The starting design is a nanobody (VHH) with the sequence: QVQLVESGGGLVQAEGSLRLSCLVSGDIDVIYYLGWYRQAPGKQREFVARISSIGRTEYADSVRGRFTISKDNSKKTLYLQMGSLQPEDTAVYYCRLLTPLDYWGQGTQVTVSS

Its target is a DUF1902 domain-containing protein from Planctomycetales, represented by this sequence, possibly a single domain: MDLSKYSGSGDVPVFNCVIYVSKSDDGGIHARVANLAEFECAAASEREAIMKLVPAFKERVRVLTQSGSEIPWIEPPSPKEPAEQERFVPVHL

In silico complex, binder last:
């Protein structure tokens, strides 16, 4: 899902959270957000990593929107390393 | 409410060392970066070093090999060990905490004389 606004019965903005995931040396998962304030975490699984990162991404967007600040999107997203895989998570505020 | 208080700045001769500290008070999220930025008169604030909540570090090229960032989670304190200081390192050094919110300290002056 892209960052453009969509229309329907409700006009709720949807933002694309770009996440890079990779295996860490200890067998877990390293993950980072690539298109806003490169948050990162380590977790036992990809699902757990995404569950940590998406709320941080959503809260950052929410706070900036509420304060009237421009959101400092990283566009294009940060470069992906060869061992990383890309995930897109649509986020509603 | 999060507050950041820097200390350890001062006047030092070239080739000297200083250790900056930043005390973080308040509750912080589990995902964050702590970092140091600096601003010399007439220049834009520039990145110096940062450390993530999982301990990964990054350095500006200008300080790599001379500065070491670290944190002590039990003391809620971020450190910057600065070695081989040169006059061009003279600046106000700021502690930054980036979470969903962005917090800055008031800064501490570092002056390196020849």
């Amino acid at each position: 899902m892209d960052l453009s606004k969509y229309s329907g019965s409700g006009d709720v903005p949807v933002f694309n959270c770009v996440i890079y995931v990779s295996k860490s040396d200890d067998g877990g998962i390293h993950a980072r957000v690539a298109n806003l304030a490169e948050f990162e975490c380590a977790a036992a699984s990809e699902r757990e990593a995404i569950m940590k990162l998406v709320p941080a991404f959503k809260e950052r967007v929410r706070v900036l929107t509420q304060s009237g600040s421009e959101i400092p999107w990283i566009e294009p997203p940060s470069p992906k390393e060869p061992a990383e895989q890309e995930r897109f998570v649509p986020v509603h505020l | 409410q999060v507050q950041l208080v820097e200390s350890g700045g001062g006047l030092v001769q070239a080739e000297g060392s200083l250790r900056l500290s930043c005390l973080v008070s308040g509750d912080i999220d589990v995902i964050y970066y702590l970092g140091w930025y600096r601003q010399a008169p007439g220049k834009q604030r520039e990145f110096v070093a940062r450390i993530s909540s999982i301990g990964r570090t990054e350095y500006a090229d200008s300080v790599r090999g001379r500065f070491t960032i670290s944190k002590d989670n039990s003391k809620k304190t971020l450190y910057l060990q600065m070695g081989s200081l040169q006059p061009e390192d003279t600046a106000v050094y700021y502690c930054r905490l980036l979470t969903p919110l962005d917090y800055w300290g008031q800064g501490t002056q570092v002056t390196v004389s020849s």

Residues are numbered sequentially along each chain, not by an antibody scheme. In the binder's CDR1, I31 rests against target F39, C41, K52 and L53, while Y33 lies over target E38 and E40. CDR2 meets the same two glutamates through R50, S52, I54 and R56. CDR3 reaches a target helix, where binder P100, L101 and D102 engage E59, R60 and V63. All structures and binding changes described here are computed predictions rather than experimental observations.

The first candidate, T99R, replaces a CDR3 threonine that only grazes target F39 and R60. It scores below the starting design, which remains the reference, the best design so far. No reliable pose emerges, possibly because a long, positive side chain is unwelcome beside target R60.

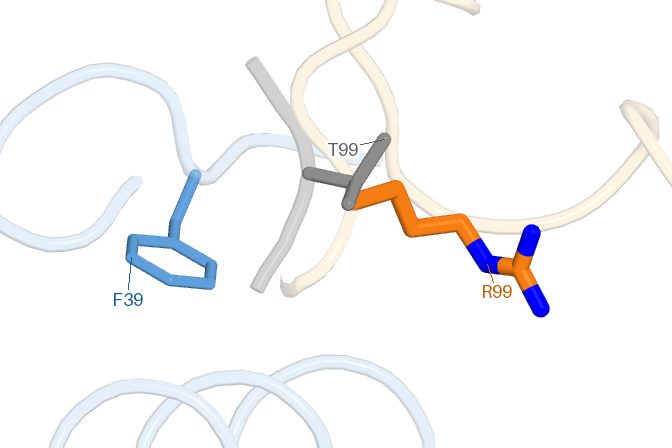
T99R near target F39, with the old side chain in gray, the new one in orange and the target in blue. Only one of the repeated predictions is pictured each time, with dashes for its possible hydrogen bonds; the text goes by what most predictions agree on, which may be fewer bonds.

Y33D/L98I changes a tyrosine that hydrogen-bonds to the backbone of target E38, and a leucine in marginal contact with target A37, F39 and R60. Predicted binding is greatly reduced, and the binder cannot be placed with confidence. An aspartate facing target E38 and E40 would plausibly be repelled, although the two substitutions are not separated.

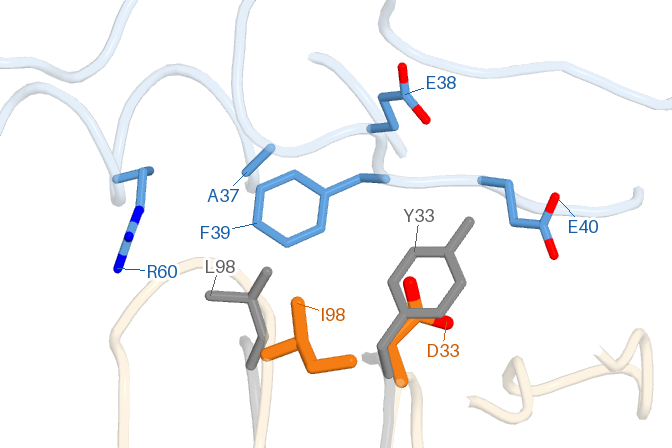
Y33D/L98I laid onto the reference pose, with target A37, E38, F39, E40 and R60.

D29G/Y33H alters the same tyrosine along with a CDR1 aspartate that has no lasting target contact. The candidate scores above the reference and replaces it. H33 hydrogen-bonds to the backbone of target A37 and E38 and lies against E38 and F39, while G29 makes no stable contact. Binder L98 gains contact with target F39, and binder R50 loses its salt bridge to target E38. The smaller polar ring may fit this target loop better, but either substitution could contribute.

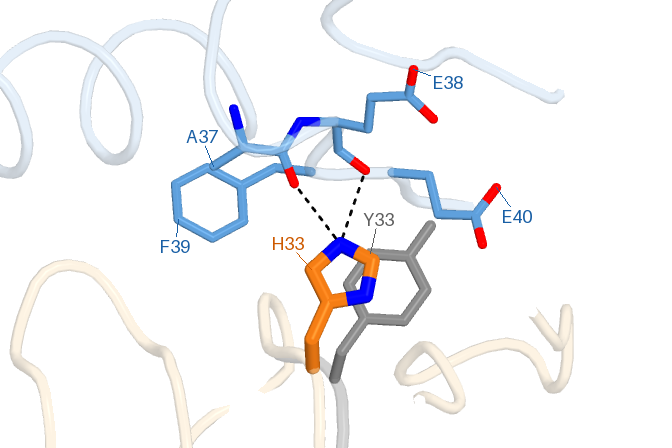
Y33H beside target A37, E38, F39 and E40.

R56G removes a CDR2 arginine that forms a salt bridge with target E40 but also lies near the positive target R32. The predicted effect is positive, and the candidate becomes the reference. G56 hardly reaches target E40, and binder H33 loses its bond to target A37. However, binder R50 regains its salt bridge with target E38, and binder E58 no longer sits close to that glutamate. Relief of like-charge repulsion may outweigh the lost contacts.

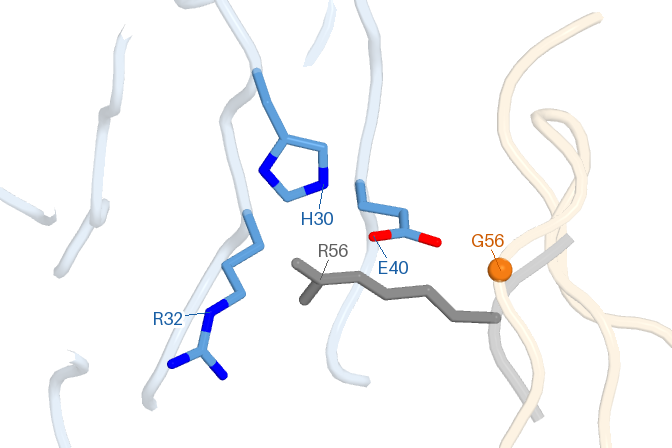
R56G with target H30, R32 and E40.

I54V/L101Y shortens an isoleucine resting on target E40 and C41 and enlarges a leucine that touches target V63. It scores far below the reference and yields no dependable pose. Lost packing on the target strand or added bulk at the helix could be responsible.

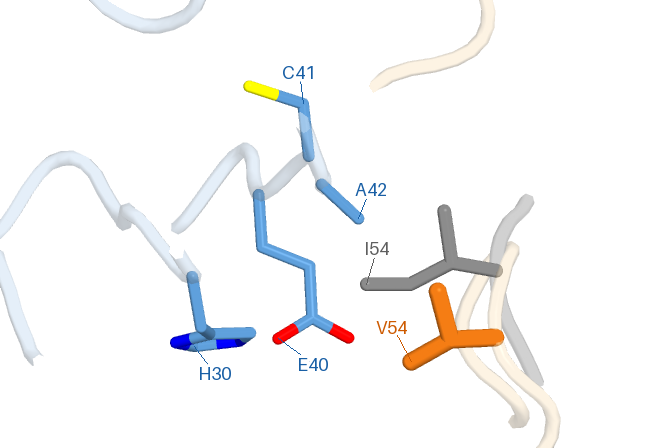
I54V laid onto the reference pose, with target H30, E40, C41 and A42.

In S52Q/T99E, the original serine hydrogen-bonds to target E40, and the threonine lightly brushes target F39 and R60. The predicted effect is strongly negative, with the binding geometry unresolved. Glutamine may be too long to reproduce the serine's bond, though the new charge at binder position 99 could also matter.

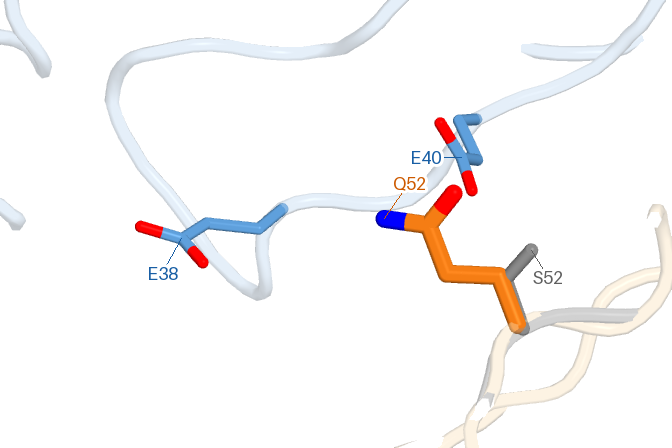
S52Q laid onto the reference pose, near target E38 and E40.

I54A/G56R trims the isoleucine covering target E40 and C41 and restores arginine where glycine scarcely meets E40. Predicted binding falls sharply, and no credible pose is obtained. Both may contribute, since alanine offers little packing surface and the arginine reverses an earlier gain.

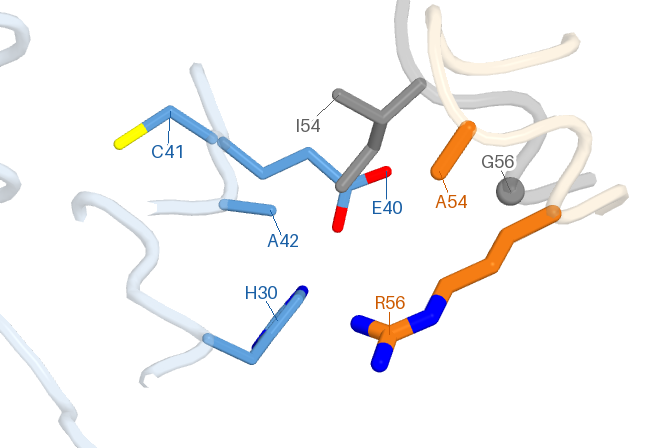
I54A/G56R laid onto the reference pose, with target H30, E40, C41 and A42.

D102A removes the CDR3 carboxylate that pairs with target R60. The candidate scores far below the reference. Its placement is uncertain, but alanine cannot form the salt bridge, which suggests that this charge pair anchors CDR3 to the helix.

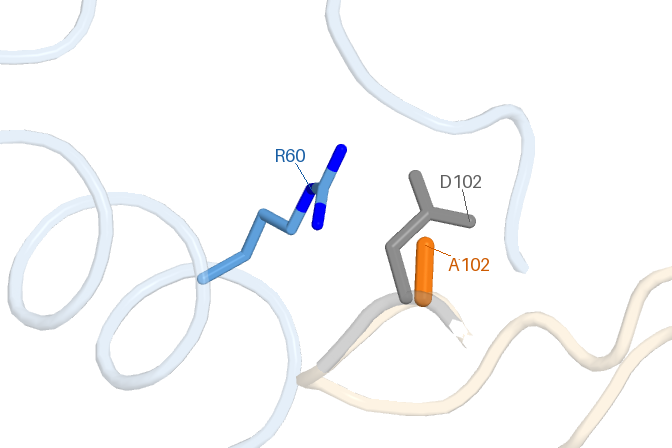
D102A laid onto the reference pose, opposite target R60.

I54V, now alone, takes one methyl group from the side chain lying on target E40 and C41. Predicted binding is greatly reduced, again without a reliable pose. Packing here appears sensitive to small changes, and this substitution could by itself account for the I54V/L101Y result.

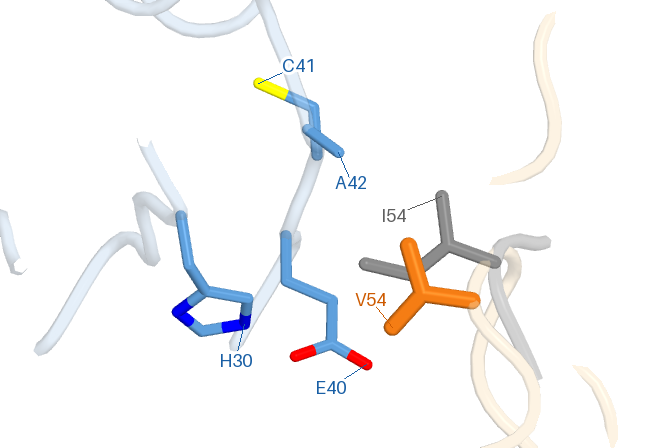
I54V alone, laid onto the reference pose beside target H30, E40, C41 and A42.

H33Y returns tyrosine to the site where histidine bonds to the target E38 backbone and touches F39. The predicted effect is negative. Y33 lies against target E38 and E40 without that hydrogen bond, and the salt bridge from binder D102 to target R60 disappears. New contacts, including a salt bridge from binder R96 to target E38, apparently do not compensate. This reversion supports a benefit from histidine itself.

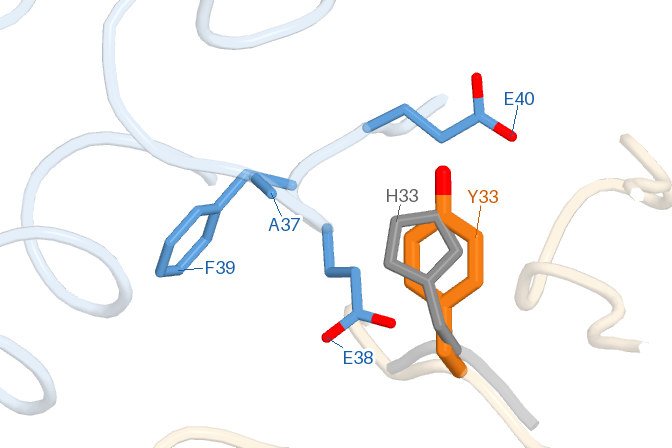
H33Y with target A37, E38, F39 and E40.

V30P/L101Y changes a CDR1 valine with no persistent target contact and the leucine that meets target V63. Predicted binding is improved, and both substitutions enter the reference. Y101 keeps the contact with V63 and adds a hydrogen bond to target E59, while binder H33 recovers its bond to the target A37 backbone. Tyrosine seems suited to these neighbouring nonpolar and acidic residues. P30 has no steady contact but may stiffen CDR1, so the gain cannot be assigned to either alone.

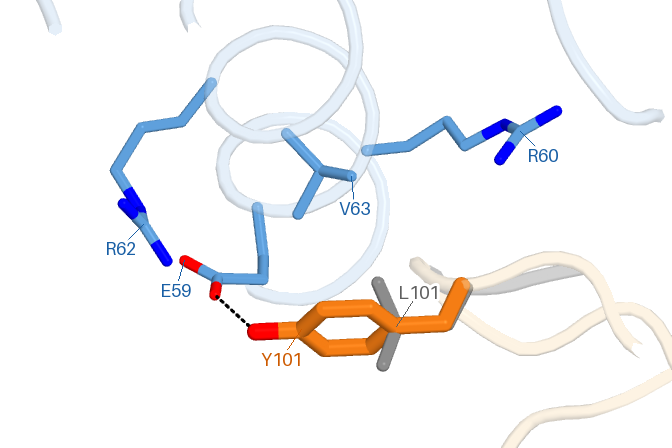
L101Y beside target E59, R60, R62 and V63.

R50K/T99W replaces the arginine paired with target E38 and the threonine at the edge of target F39 and R60. It scores far below the new reference, with no well-defined pose. Lysine may reproduce the salt bridge poorly, or tryptophan may be too bulky, consistent with the other enlargements of binder T99.

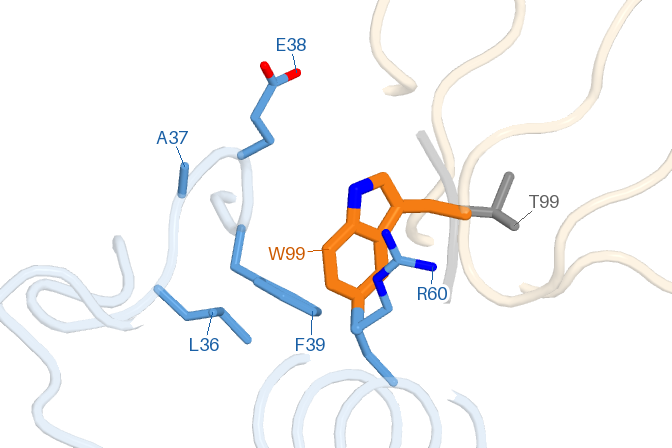
T99W among target L36, A37, E38, F39 and R60.

L98V shortens a CDR3 leucine that now rests on target A37. Predicted binding is reduced. V98 contacts target F39 instead, and binder T99 gains a backbone hydrogen bond to target R60. These contacts do not clearly explain the loss, although leucine's longer reach may matter.

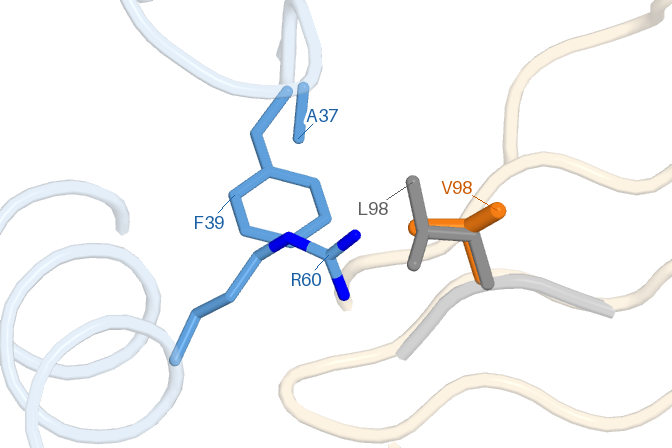
L98V with target A37, F39 and R60.

Y101D exchanges the tyrosine that bonds to target E59 and covers V63 for a short acidic residue. The predicted effect is strongly negative. D101 only skims target R60 and V63, while binder L98 gains contact with R60. Loss of the ring's packing and hydrogen bond is the likely cause, perhaps compounded by negative charge near target E59.

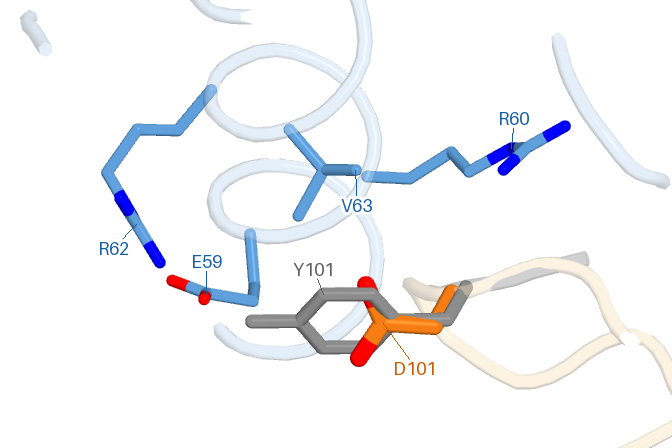
Y101D with target E59, R60, R62 and V63.

D102P puts proline in place of the aspartate bridged to target R60. The candidate scores far below the reference and has no trustworthy pose. As with alanine, the missing charge is a likely cause, and proline may also distort the loop.

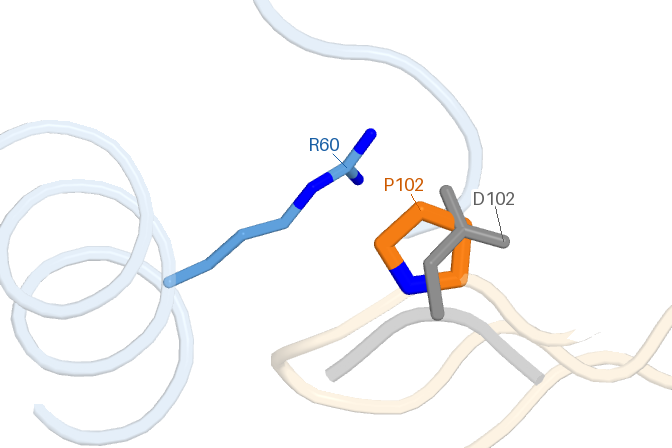
D102P opposite target R60.

P100L replaces a proline that nestles against target E59 and R60 and makes a backbone hydrogen bond to R60. Predicted binding is greatly reduced, and the new contacts cannot be established. The compact ring probably holds CDR3 in a shape that fits the helix.

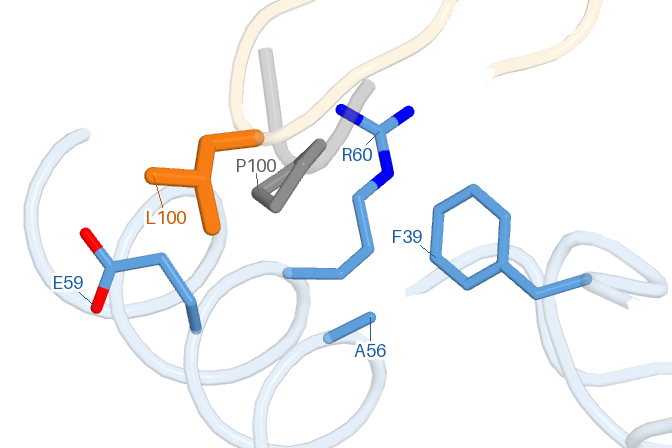
P100L laid onto the reference pose, with target F39, A56, E59 and R60.

S52Y introduces an aromatic ring where serine hydrogen-bonds to target E40. The predicted effect is large and negative, leaving the pose undetermined. Together with the glutamine-containing candidate, this suggests room for only a small side chain.

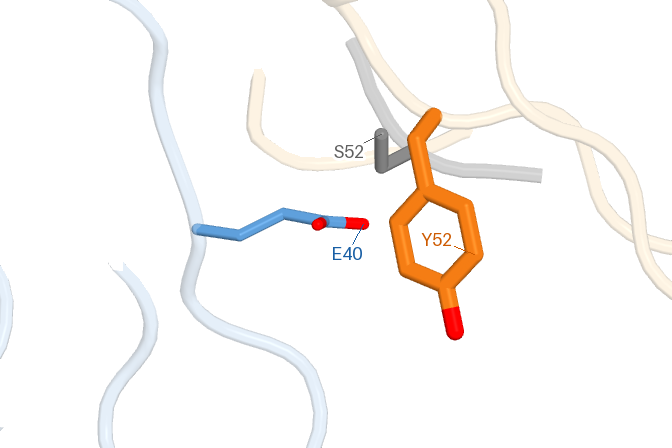
S52Y next to target E40.

L98A/P100L changes both the leucine on target A37 and the proline against target E59 and R60. It scores far below the reference, without a reliable pose. P100L alone already causes a large predicted loss, so the effect of alanine is unknown.

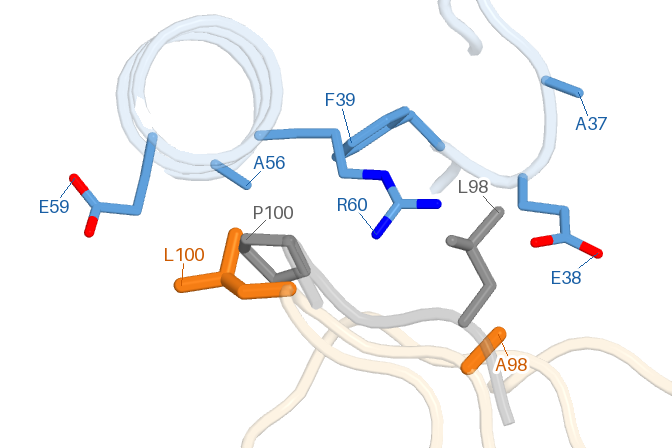
L98A/P100L with target A37, E38, F39, A56, E59 and R60.

The best design overall carries D29G/V30P/Y33H/R56G/L101Y, scores far above the start and has a confidently predicted interface. Its sequence is: QVQLVESGGGLVQAEGSLRLSCLVSGDIGPIYHLGWYRQAPGKQREFVARISSIGGTEYADSVRGRFTISKDNSKKTLYLQMGSLQPEDTAVYYCRLLTPYDYWGQGTQVTVSS

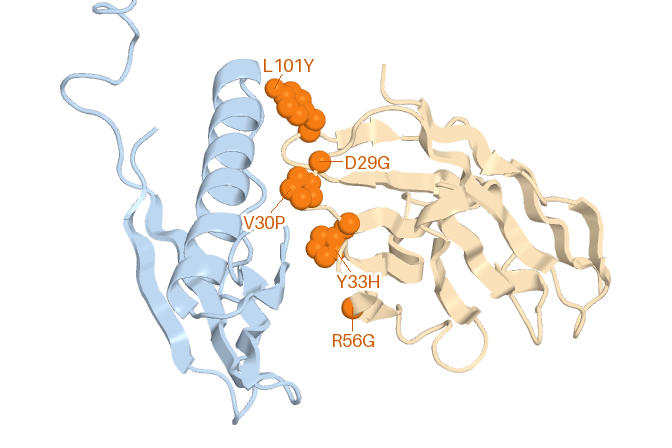
The final complex, with the target in pale blue, the binder in pale orange and side chains that differ from the start as orange spheres.

The predictions favor a binder that engages both the target's A37–C41 segment and its nearby helix. Along that segment, they favor histidine at binder position 33 for backbone hydrogen bonds, R50 opposite target E38, a small polar S52 at target E40, and full-length I54 and L98 for packing. Binder I31, never varied, spans target F39 and A56. At the helix, they favor a rigid P100, a tyrosine at 101 reaching target E59 and V63, and an acidic D102 paired with target R60. Binder G29 and P30 accompany the gains, but their separate effects, like that of L101Y, are untested. The predictions disfavor enlarging binder positions 52 or 99, shortening 54 or 98, keeping arginine at 56 or tyrosine at 33, replacing P100 or D102, and placing aspartate near the target's glutamates at 101 or, less certainly, 33.